# Nanobody contacts on the loops of a Streptomyces hydrolase

A surface made largely of loops poses a mixed chemical problem: exposed backbone needs hydrogen-bond partners, nonpolar patches need cover, and charged groups are costly to bury. This site, on an alpha/beta hydrolase from an unclassified Streptomyces, combined glycine- and proline-rich loops with acidic side chains and a few hydrophobic helix residues.

Target sequence, possibly a single domain: MTGLHVAEAGASGPLLLCLHGIGSSSAAFAPQLEGLAAHARVLAWDAPGYGRSPDPEAPLDLDGFADAAAGVIRARGSSAHVLGVSWGGVIALRLATRHPDLVDSVIVADSSAGSGT

Starting nanobody (VHH): QVQLVESGGGLVQAGGSLRLSCAASGFTIDHTIQAWYRQAPGKEREWVAAIRPSKGSKKYADSVKGRFTISRDNAKNTVYLQMNSLKPEDTAVYYCYVQYMFDYWGQGTQVTVSA

Backbone model:
Amino acid sequence: MTGLHVAEAGASGPLLLCLHGIGSSSAAFAPQLEGLAAHARVLAWDAPGYGRSPDPEAPLDLDGFADAAAGVIRARGSSAHVLGVSWGGVIALRLATRHPDLVDSVIVADSSAGSGT
Amino acid sequence: QVQLVESGGGLVQAGGSLRLSCAASGFTIDHTIQAWYRQAPGKEREWVAAIRPSKGSKKYADSVKGRFTISRDNAKNTVYLQMNSLKPEDTAVYYCYVQYMFDYWGQGTQVTVSA
């Protein structure tokens, strides 16, 4: 999947890829984009078919979402730390299984920083 | 727990119509990918129609464009496939698919189109 919307912040340091939950978007990671940019290159995607990203031509399964996330990492570096919220956490774990060389660590959260406010 | 229950399959003459239903429980479908697949005997399962999560856009396989319509009713948490101008080559088991936390499949409903 190409042409995905990815919000980016930071100029140097390790990559941090942020994967949102169902019905959400990269906007859920505004705190990470603002708060971590001095220490990391923060990438917050809009998953295929979400937010400002284009709809895929055919439906994706979890492997398809994991492979799309792998493409985002490969376009920016050799590997990334991955933060996944809810559904994004499931994608992050599938990404680590399918593309172990691309994943430095996985952090899974039940909700985004803004979900309870 | 997540469940998908298909209904509406059956036997129909060529040129006829059927409406398939897929009732979902355990989650809200309106922000997920919903699709219909079909599998004819001796063939691989093929994608037929989908509703995308962004804006609810709809996509169809070339073999069914203009004849099939996918839709959903969020109040009933149900996905539909309206099948018009049915042909014998549409004979297959039709499966409901939802991408939510994981990939979920219904058990399938048989559609048989007689000449």

Nothing was tested at the bench, so all structures and binding effects are a model's predictions. Residues are numbered sequentially along each chain, without an antibody numbering scheme. Each mutant was compared with the parent, meaning the best design up to that point.

## The central loop and the Trp87 patch

A35E/S57N replaced binder Ala35, which lay against target Pro59, and binder Ser57, which hydrogen-bonded to target Asp55. For this mutant, predicted affinity declined sharply. No reliable bound structure emerged. Burying a carboxylate against proline could have been costly, but the two edits could not be separated.

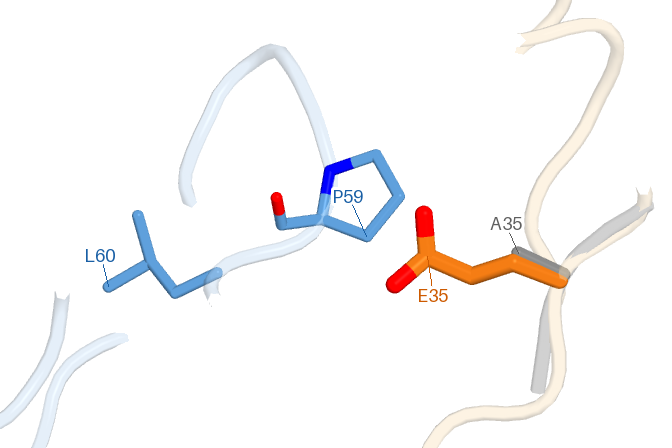
A35E overlaid on the parent's pose near Pro59 and Leu60, with the old side chain gray, the new one orange and target residues blue. In every panel, a dashed line is a polar contact in that particular model; the text follows the consensus of the predictions, so the two can differ.

M101F changed a CDR3 methionine resting on the target's Ser86 and Trp87. The computed verdict was stabilizing for binding, and this mutant became the parent. Phe101 kept both contacts and also reached target Val90, while binder Gln99 met target Asp61. The ring may have covered the hydrophobic patch more fully in this parent.

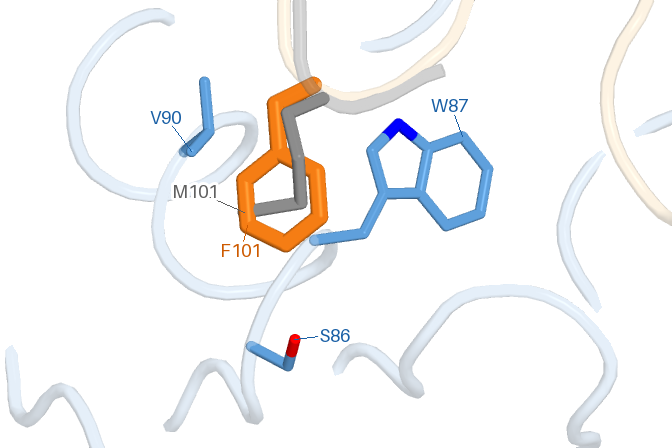
M101F beside the target's Ser86, Trp87 and Val90.

S54D altered a CDR2 serine that only grazed target Gly49. Modelled binding was greatly diminished, and the nanobody could not be placed with confidence. So light a contact hardly explained this, though a new negative charge may have been unwelcome beside an acidic loop.

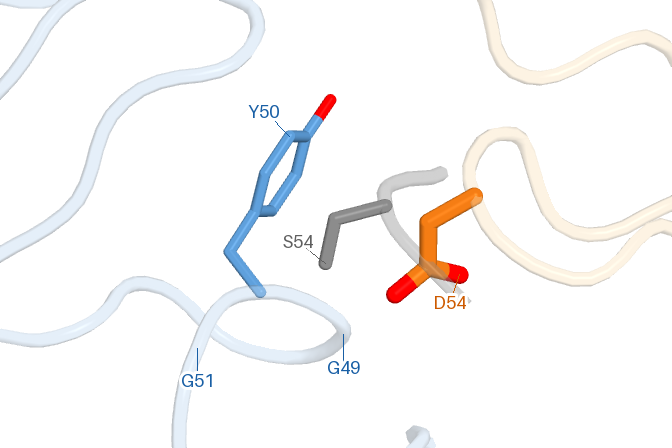
S54D near the target's Gly49, Tyr50 and Gly51.

P53M removed the CDR2 proline that sat against the target's Gly49 and Tyr50. It was a major setback for predicted binding and left no dependable model of the complex. Proline restricts the backbone, so it probably helped shape CDR2 in a way that flexible methionine could not.

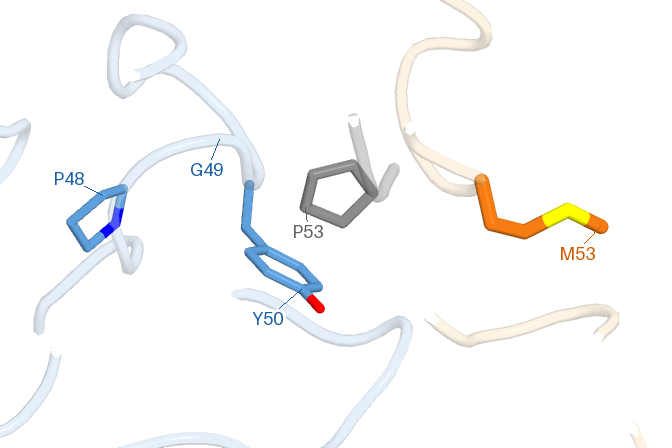
P53M near the target's Pro48, Gly49 and Tyr50.

H31G/K55G removed two binder side chains. His31 had touched target Gly23 and made a backbone hydrogen bond to target Tyr50, whereas Lys55 had no consistent partner. With both edits, the nanobody was predicted to be a much weaker binder, with no trustworthy pose. Two glycines may have loosened the loops, but neither could be blamed individually.

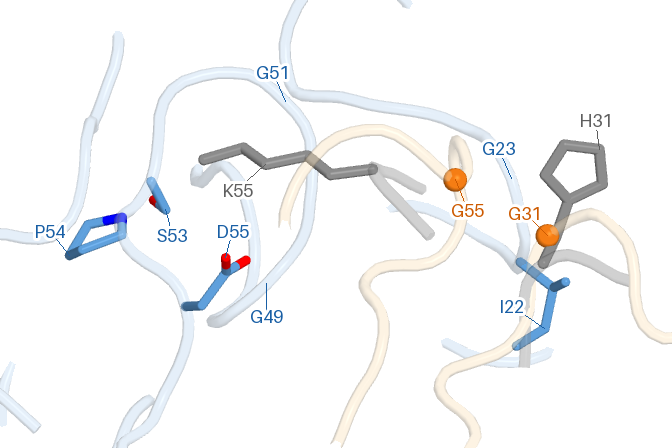
H31G/K55G with target residues including Ile22, Gly23, Gly51 and Asp55.

R52Y replaced a CDR2 arginine that formed a salt bridge with target Asp55 and a hydrogen bond to the backbone of target Pro56. Computed affinity improved, and the edit was carried forward. Tyr52 kept the backbone bond and lay across the target's Gly49, Asp55 and Pro56. Binder Ile33 also shifted from target Phe65 to Tyr50. A broad ring with a polar tip apparently suited this loop better than the charge pair had.

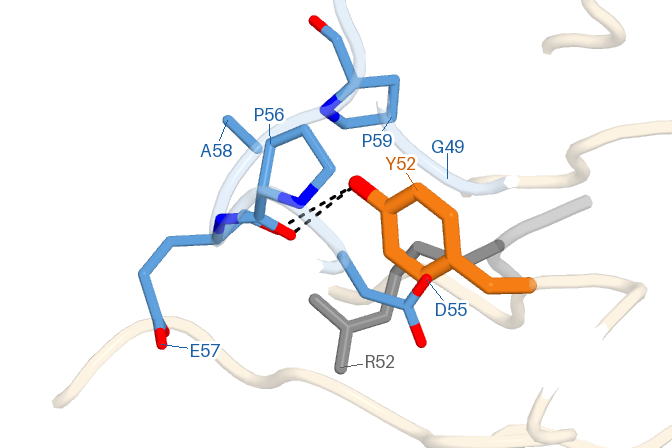
R52Y along the target's Gly49 and Asp55 through Pro59.

## CDR3 and the neighboring helices

S57Y/Y97R changed binder Ser57, hydrogen-bonded to target Asp55, and binder Tyr97, which touched target Pro59 and bonded to the Leu60 backbone. The predicted effect was neutral, so the parent stayed. Arg97 preserved the backbone bond without the proline contact, and Tyr57 merely brushed Asp55. Either the lost contacts mattered little or the edits offset each other.

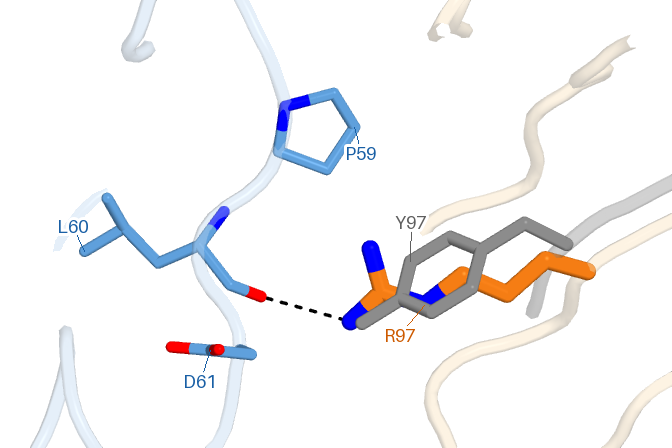
Y97R beside the target's Pro59, Leu60 and Asp61.

F101M restored methionine where the binder's phenylalanine covered the target's Ser86, Trp87 and Val90. Modelled binding was essentially unaffected, and Phe101 was retained. Met101 again fell short of Val90. The ring's earlier advantage therefore seemed to depend on the surrounding design, and that contact alone could not explain it.

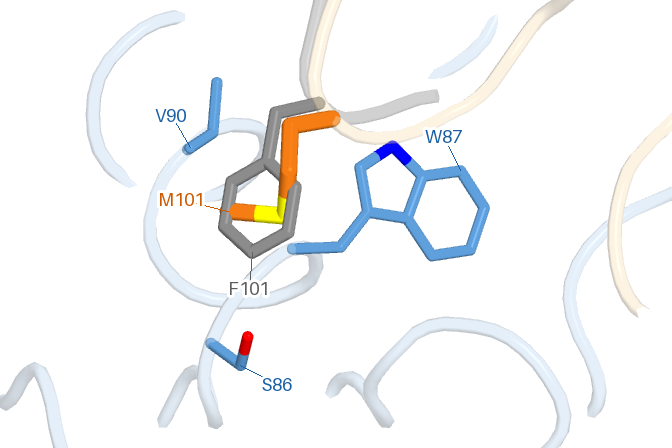
F101M beside the target's Ser86, Trp87 and Val90.

F101W/D103K enlarged the ring on that same patch and reversed the charge of binder Asp103, which sat against the like-charged target Asp61 and bonded to the Leu62 backbone. The pair was a neutral change for predicted binding and was not kept. Trp101 reached the same three residues, while Lys103 lost the bond and scarcely met Asp61. Any relief from repulsion may have been cancelled by lost contact.

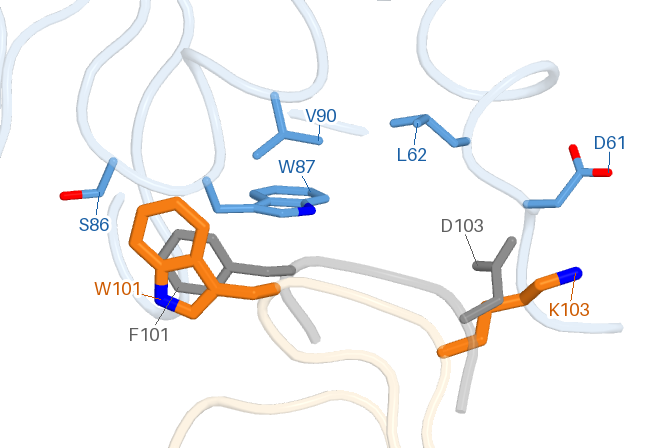
F101W/D103K with the target's Asp61, Leu62, Ser86, Trp87 and Val90.

I33L/F101L put leucines in place of binder Ile33, which touched the target's Tyr50 and Pro59, and Phe101 on the Trp87 patch. The resulting nanobody was predicted to bind neither more tightly nor more weakly, and the parent remained. Leu33 contacted only Pro59, and Leu101 only Trp87. Hydrophobic cover of that tryptophan, shared by every residue tried at 101, appeared sufficient.

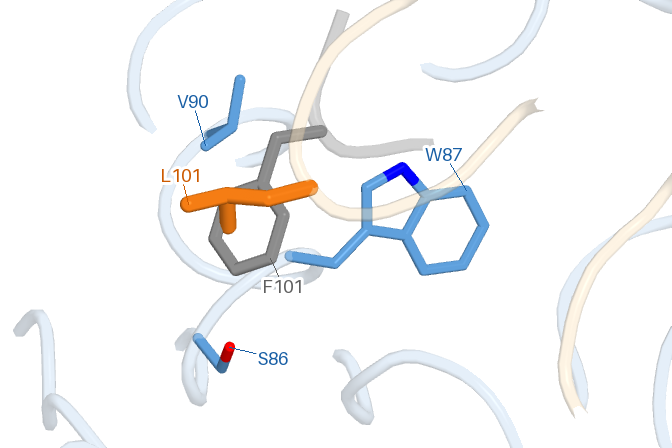
F101L beside the target's Ser86, Trp87 and Val90.

## Around Ile22, Tyr50 and Phe65

H31G, this time alone, removed the CDR1 histidine lying against target Gly23. Predicted affinity improved, making this mutant the parent. Gly31 formed a backbone-to-backbone hydrogen bond with Gly23, plausibly because the main chains could approach more closely. The earlier result with H31G/K55G thus pointed toward K55G, the combination, or the different parent.

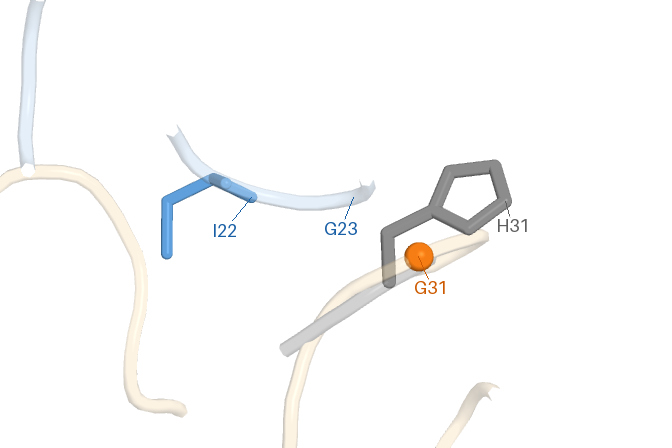
H31G near the target's Ile22 and Gly23.

Y100M exchanged the CDR3 tyrosine that leaned on target Ile22. The computed verdict was neutral for binding, and tyrosine stayed. Met100 made only glancing contact with the target's Ile22 and Trp87, suggesting that the ring contributed little at this position.

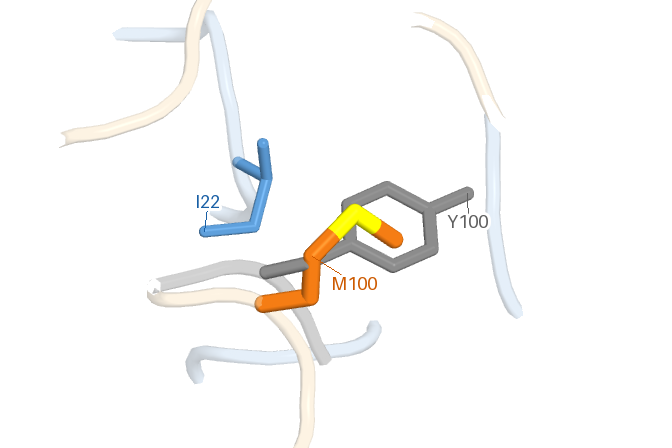
Y100M beside the target's Ile22.

I33L, now by itself, moved the branch point of the binder side chain touching the target's Tyr50 and Pro59. Modelled binding was about unchanged, so Ile33 was kept. Leu33 held only Pro59, but binder Gln99 gained a hydrogen bond to Tyr50, which may have compensated.

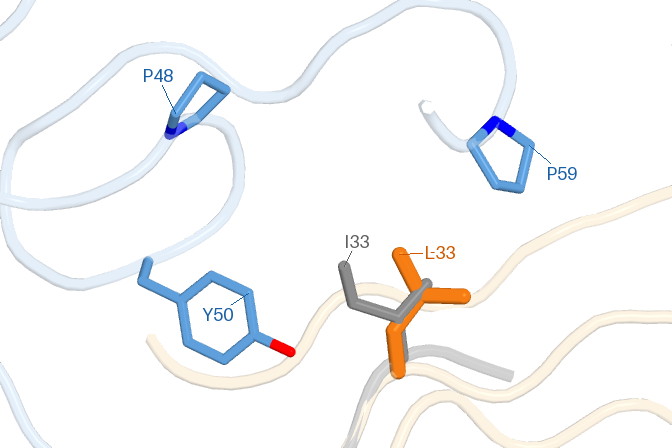
I33L near the target's Pro48, Tyr50 and Pro59.

Q99V/F102Y altered two CDR3 residues. Gln99 had touched target Phe65 and bonded to the Leu60 backbone, while Phe102 had no lasting contact. Together they were an improvement for predicted binding, and both entered the parent. Val99 nestled against the target's Asp61, Leu62 and Phe65, and Tyr102 grazed Leu62. In CDR1, Thr32 gained contact with target Ile22, and Gly31 a backbone bond to target Tyr50. Valine plausibly suited the largely nonpolar spot, but neither edit was tried alone.

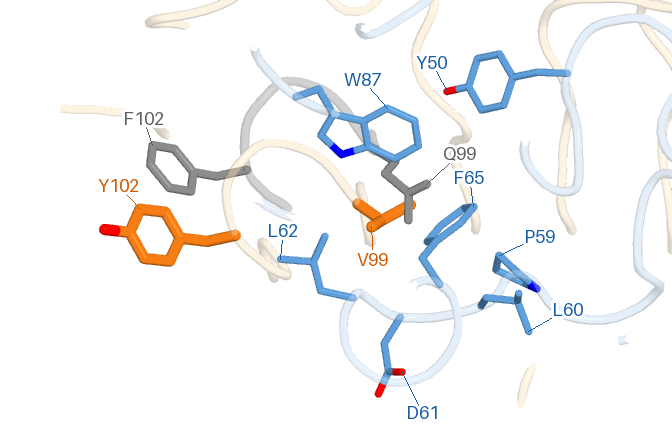
Q99V/F102Y with target residues including Asp61, Leu62 and Phe65.

## CDR1 and CDR2 against the target loops

Y52S shortened the binder tyrosine that spanned the target's Gly49, Asp55 and Pro56 and bonded to the backbones of Pro56 and Glu57. The mutant was predicted to be a weaker binder and was dropped. Ser52 made only a hydrogen bond to Asp55, and binder Gly31 lost its bond to target Gly23. A hydroxyl without the ring's reach and surface seemed inadequate.

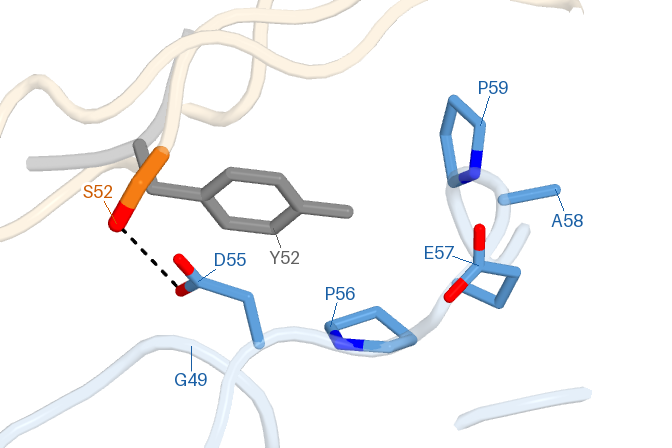
Y52S along the target's Gly49 and Asp55 through Pro59.

Y52L replaced the same tyrosine, with its loop contacts and two backbone bonds, by an aliphatic residue. Computed affinity declined, and Tyr52 remained. Leu52 still touched the target's Asp55 and Pro56, but missed Gly49 and could make neither bond. Taken with serine and arginine, this suggested that the site favored a flat ring and a hydrogen-bonding tip together.

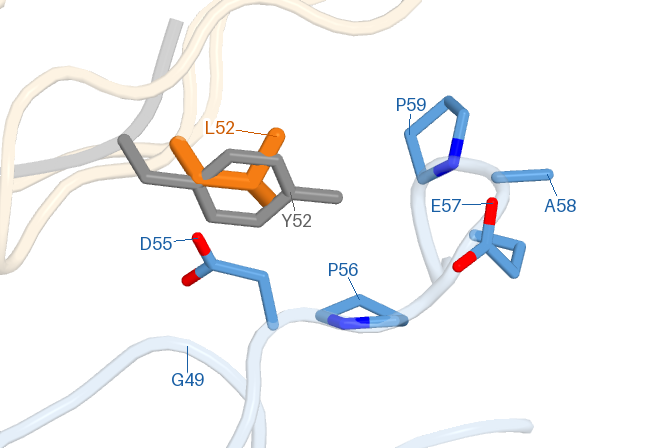
Y52L along the target's Gly49 and Asp55 through Pro59.

T32A trimmed the CDR1 threonine in contact with target Ile22. The model's verdict was destabilizing for binding, so threonine was kept. Ala32 only skimmed the target's Ile22 and Tyr50, and binder Val99 lost touch with target Asp61. The branched side chain had probably filled space that a lone methyl could not.

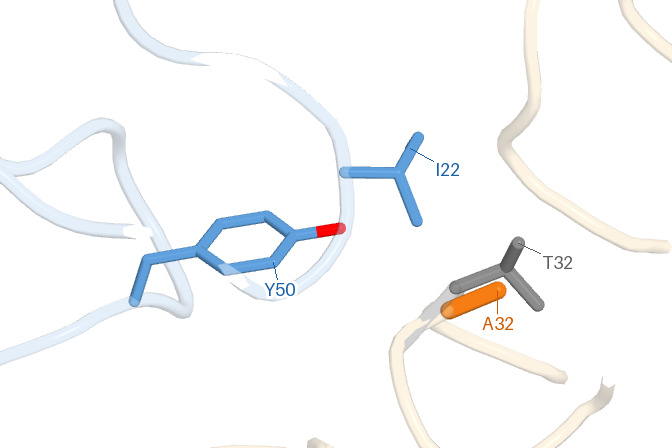
T32A near the target's Ile22 and Tyr50.

G31W added bulk where the binder's glycine made backbone bonds to the target's Gly23 and Tyr50. Predicted binding was essentially unaffected, and the parent stood. Trp31 kept the Tyr50 bond and traded the other for side-chain contact with the target's Ile22 and Gly23. A large residue could evidently fit, with added surface perhaps repaying the lost bond.

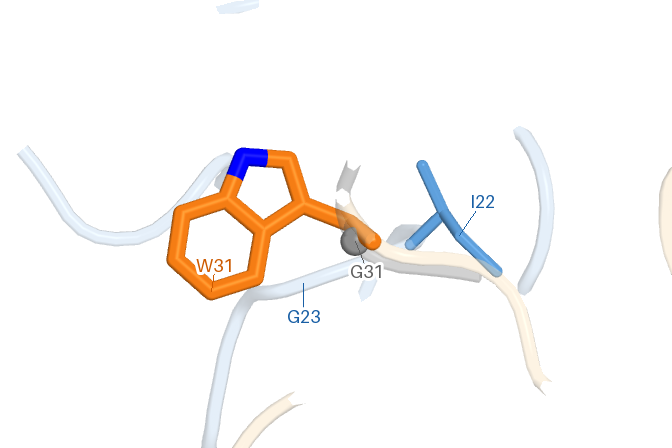
G31W near the target's Ile22 and Gly23.

S57E replaced the binder serine hydrogen-bonded to target Asp55. It was a setback for modelled binding and was not adopted. The new glutamate lost that bond and placed its carboxylate close to the aspartate's, making charge repulsion the likely cause.

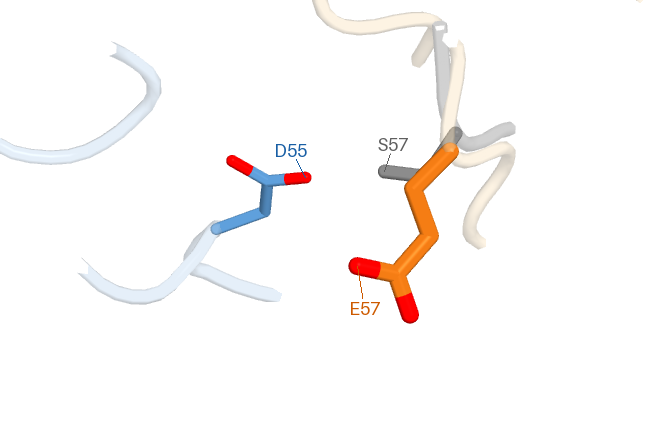
S57E beside the target's Asp55.

## The whole interface

The best design carried H31G, R52Y, Q99V, M101F and F102Y. It was predicted to bind far better than the starting nanobody, with a confidently modelled interface.

Final sequence: QVQLVESGGGLVQAGGSLRLSCAASGFTIDGTIQAWYRQAPGKEREWVAAIYPSKGSKKYADSVKGRFTISRDNAKNTVYLQMNSLKPEDTAVYYCYVVYFYDYWGQGTQVTVSA

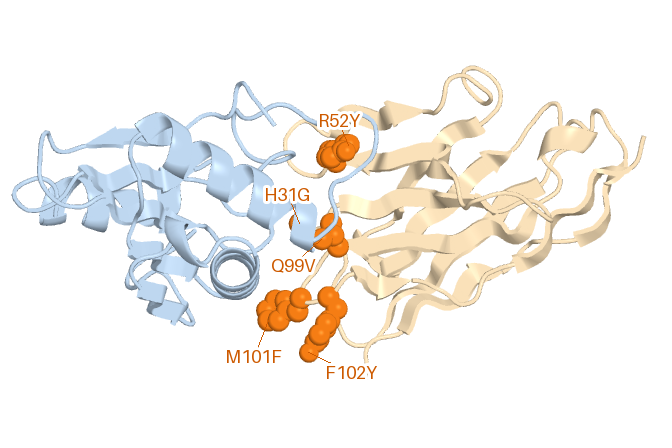
The final complex, with the target pale blue, the binder pale orange and side chains that differ from the start shown as orange spheres.

The predictions favored a binder that covered the target's central loop and hydrogen-bonded to its backbone. Tyrosine at binder position 52 did both, outperforming arginine, serine and leucine. Binder Pro53 belonged against target Tyr50, and neutral Ser57 suited target Asp55. In the final model, the binder's Lys55 and Lys59 formed salt bridges with the target's Asp55 and Glu57, while its Ala35, Trp47, Ala50 and Tyr97 surrounded target Pro59.

On either side, the predictions favored nonpolar contact: binder Thr32 on target Ile22, Val99 (accompanied by Tyr102) at target Leu62 and Phe65, and a hydrophobic residue at 101 on target Trp87. Glycine or tryptophan served at binder position 31, and positions 33 and 100 tolerated the hydrophobic swaps tried.

They disfavored new acidic side chains at binder positions 54 and 57, replacing Pro53 with methionine, and trimming Thr32 or Tyr52. The pairs A35E/S57N and H31G/K55G were also best avoided, although the responsible edit in each remained uncertain.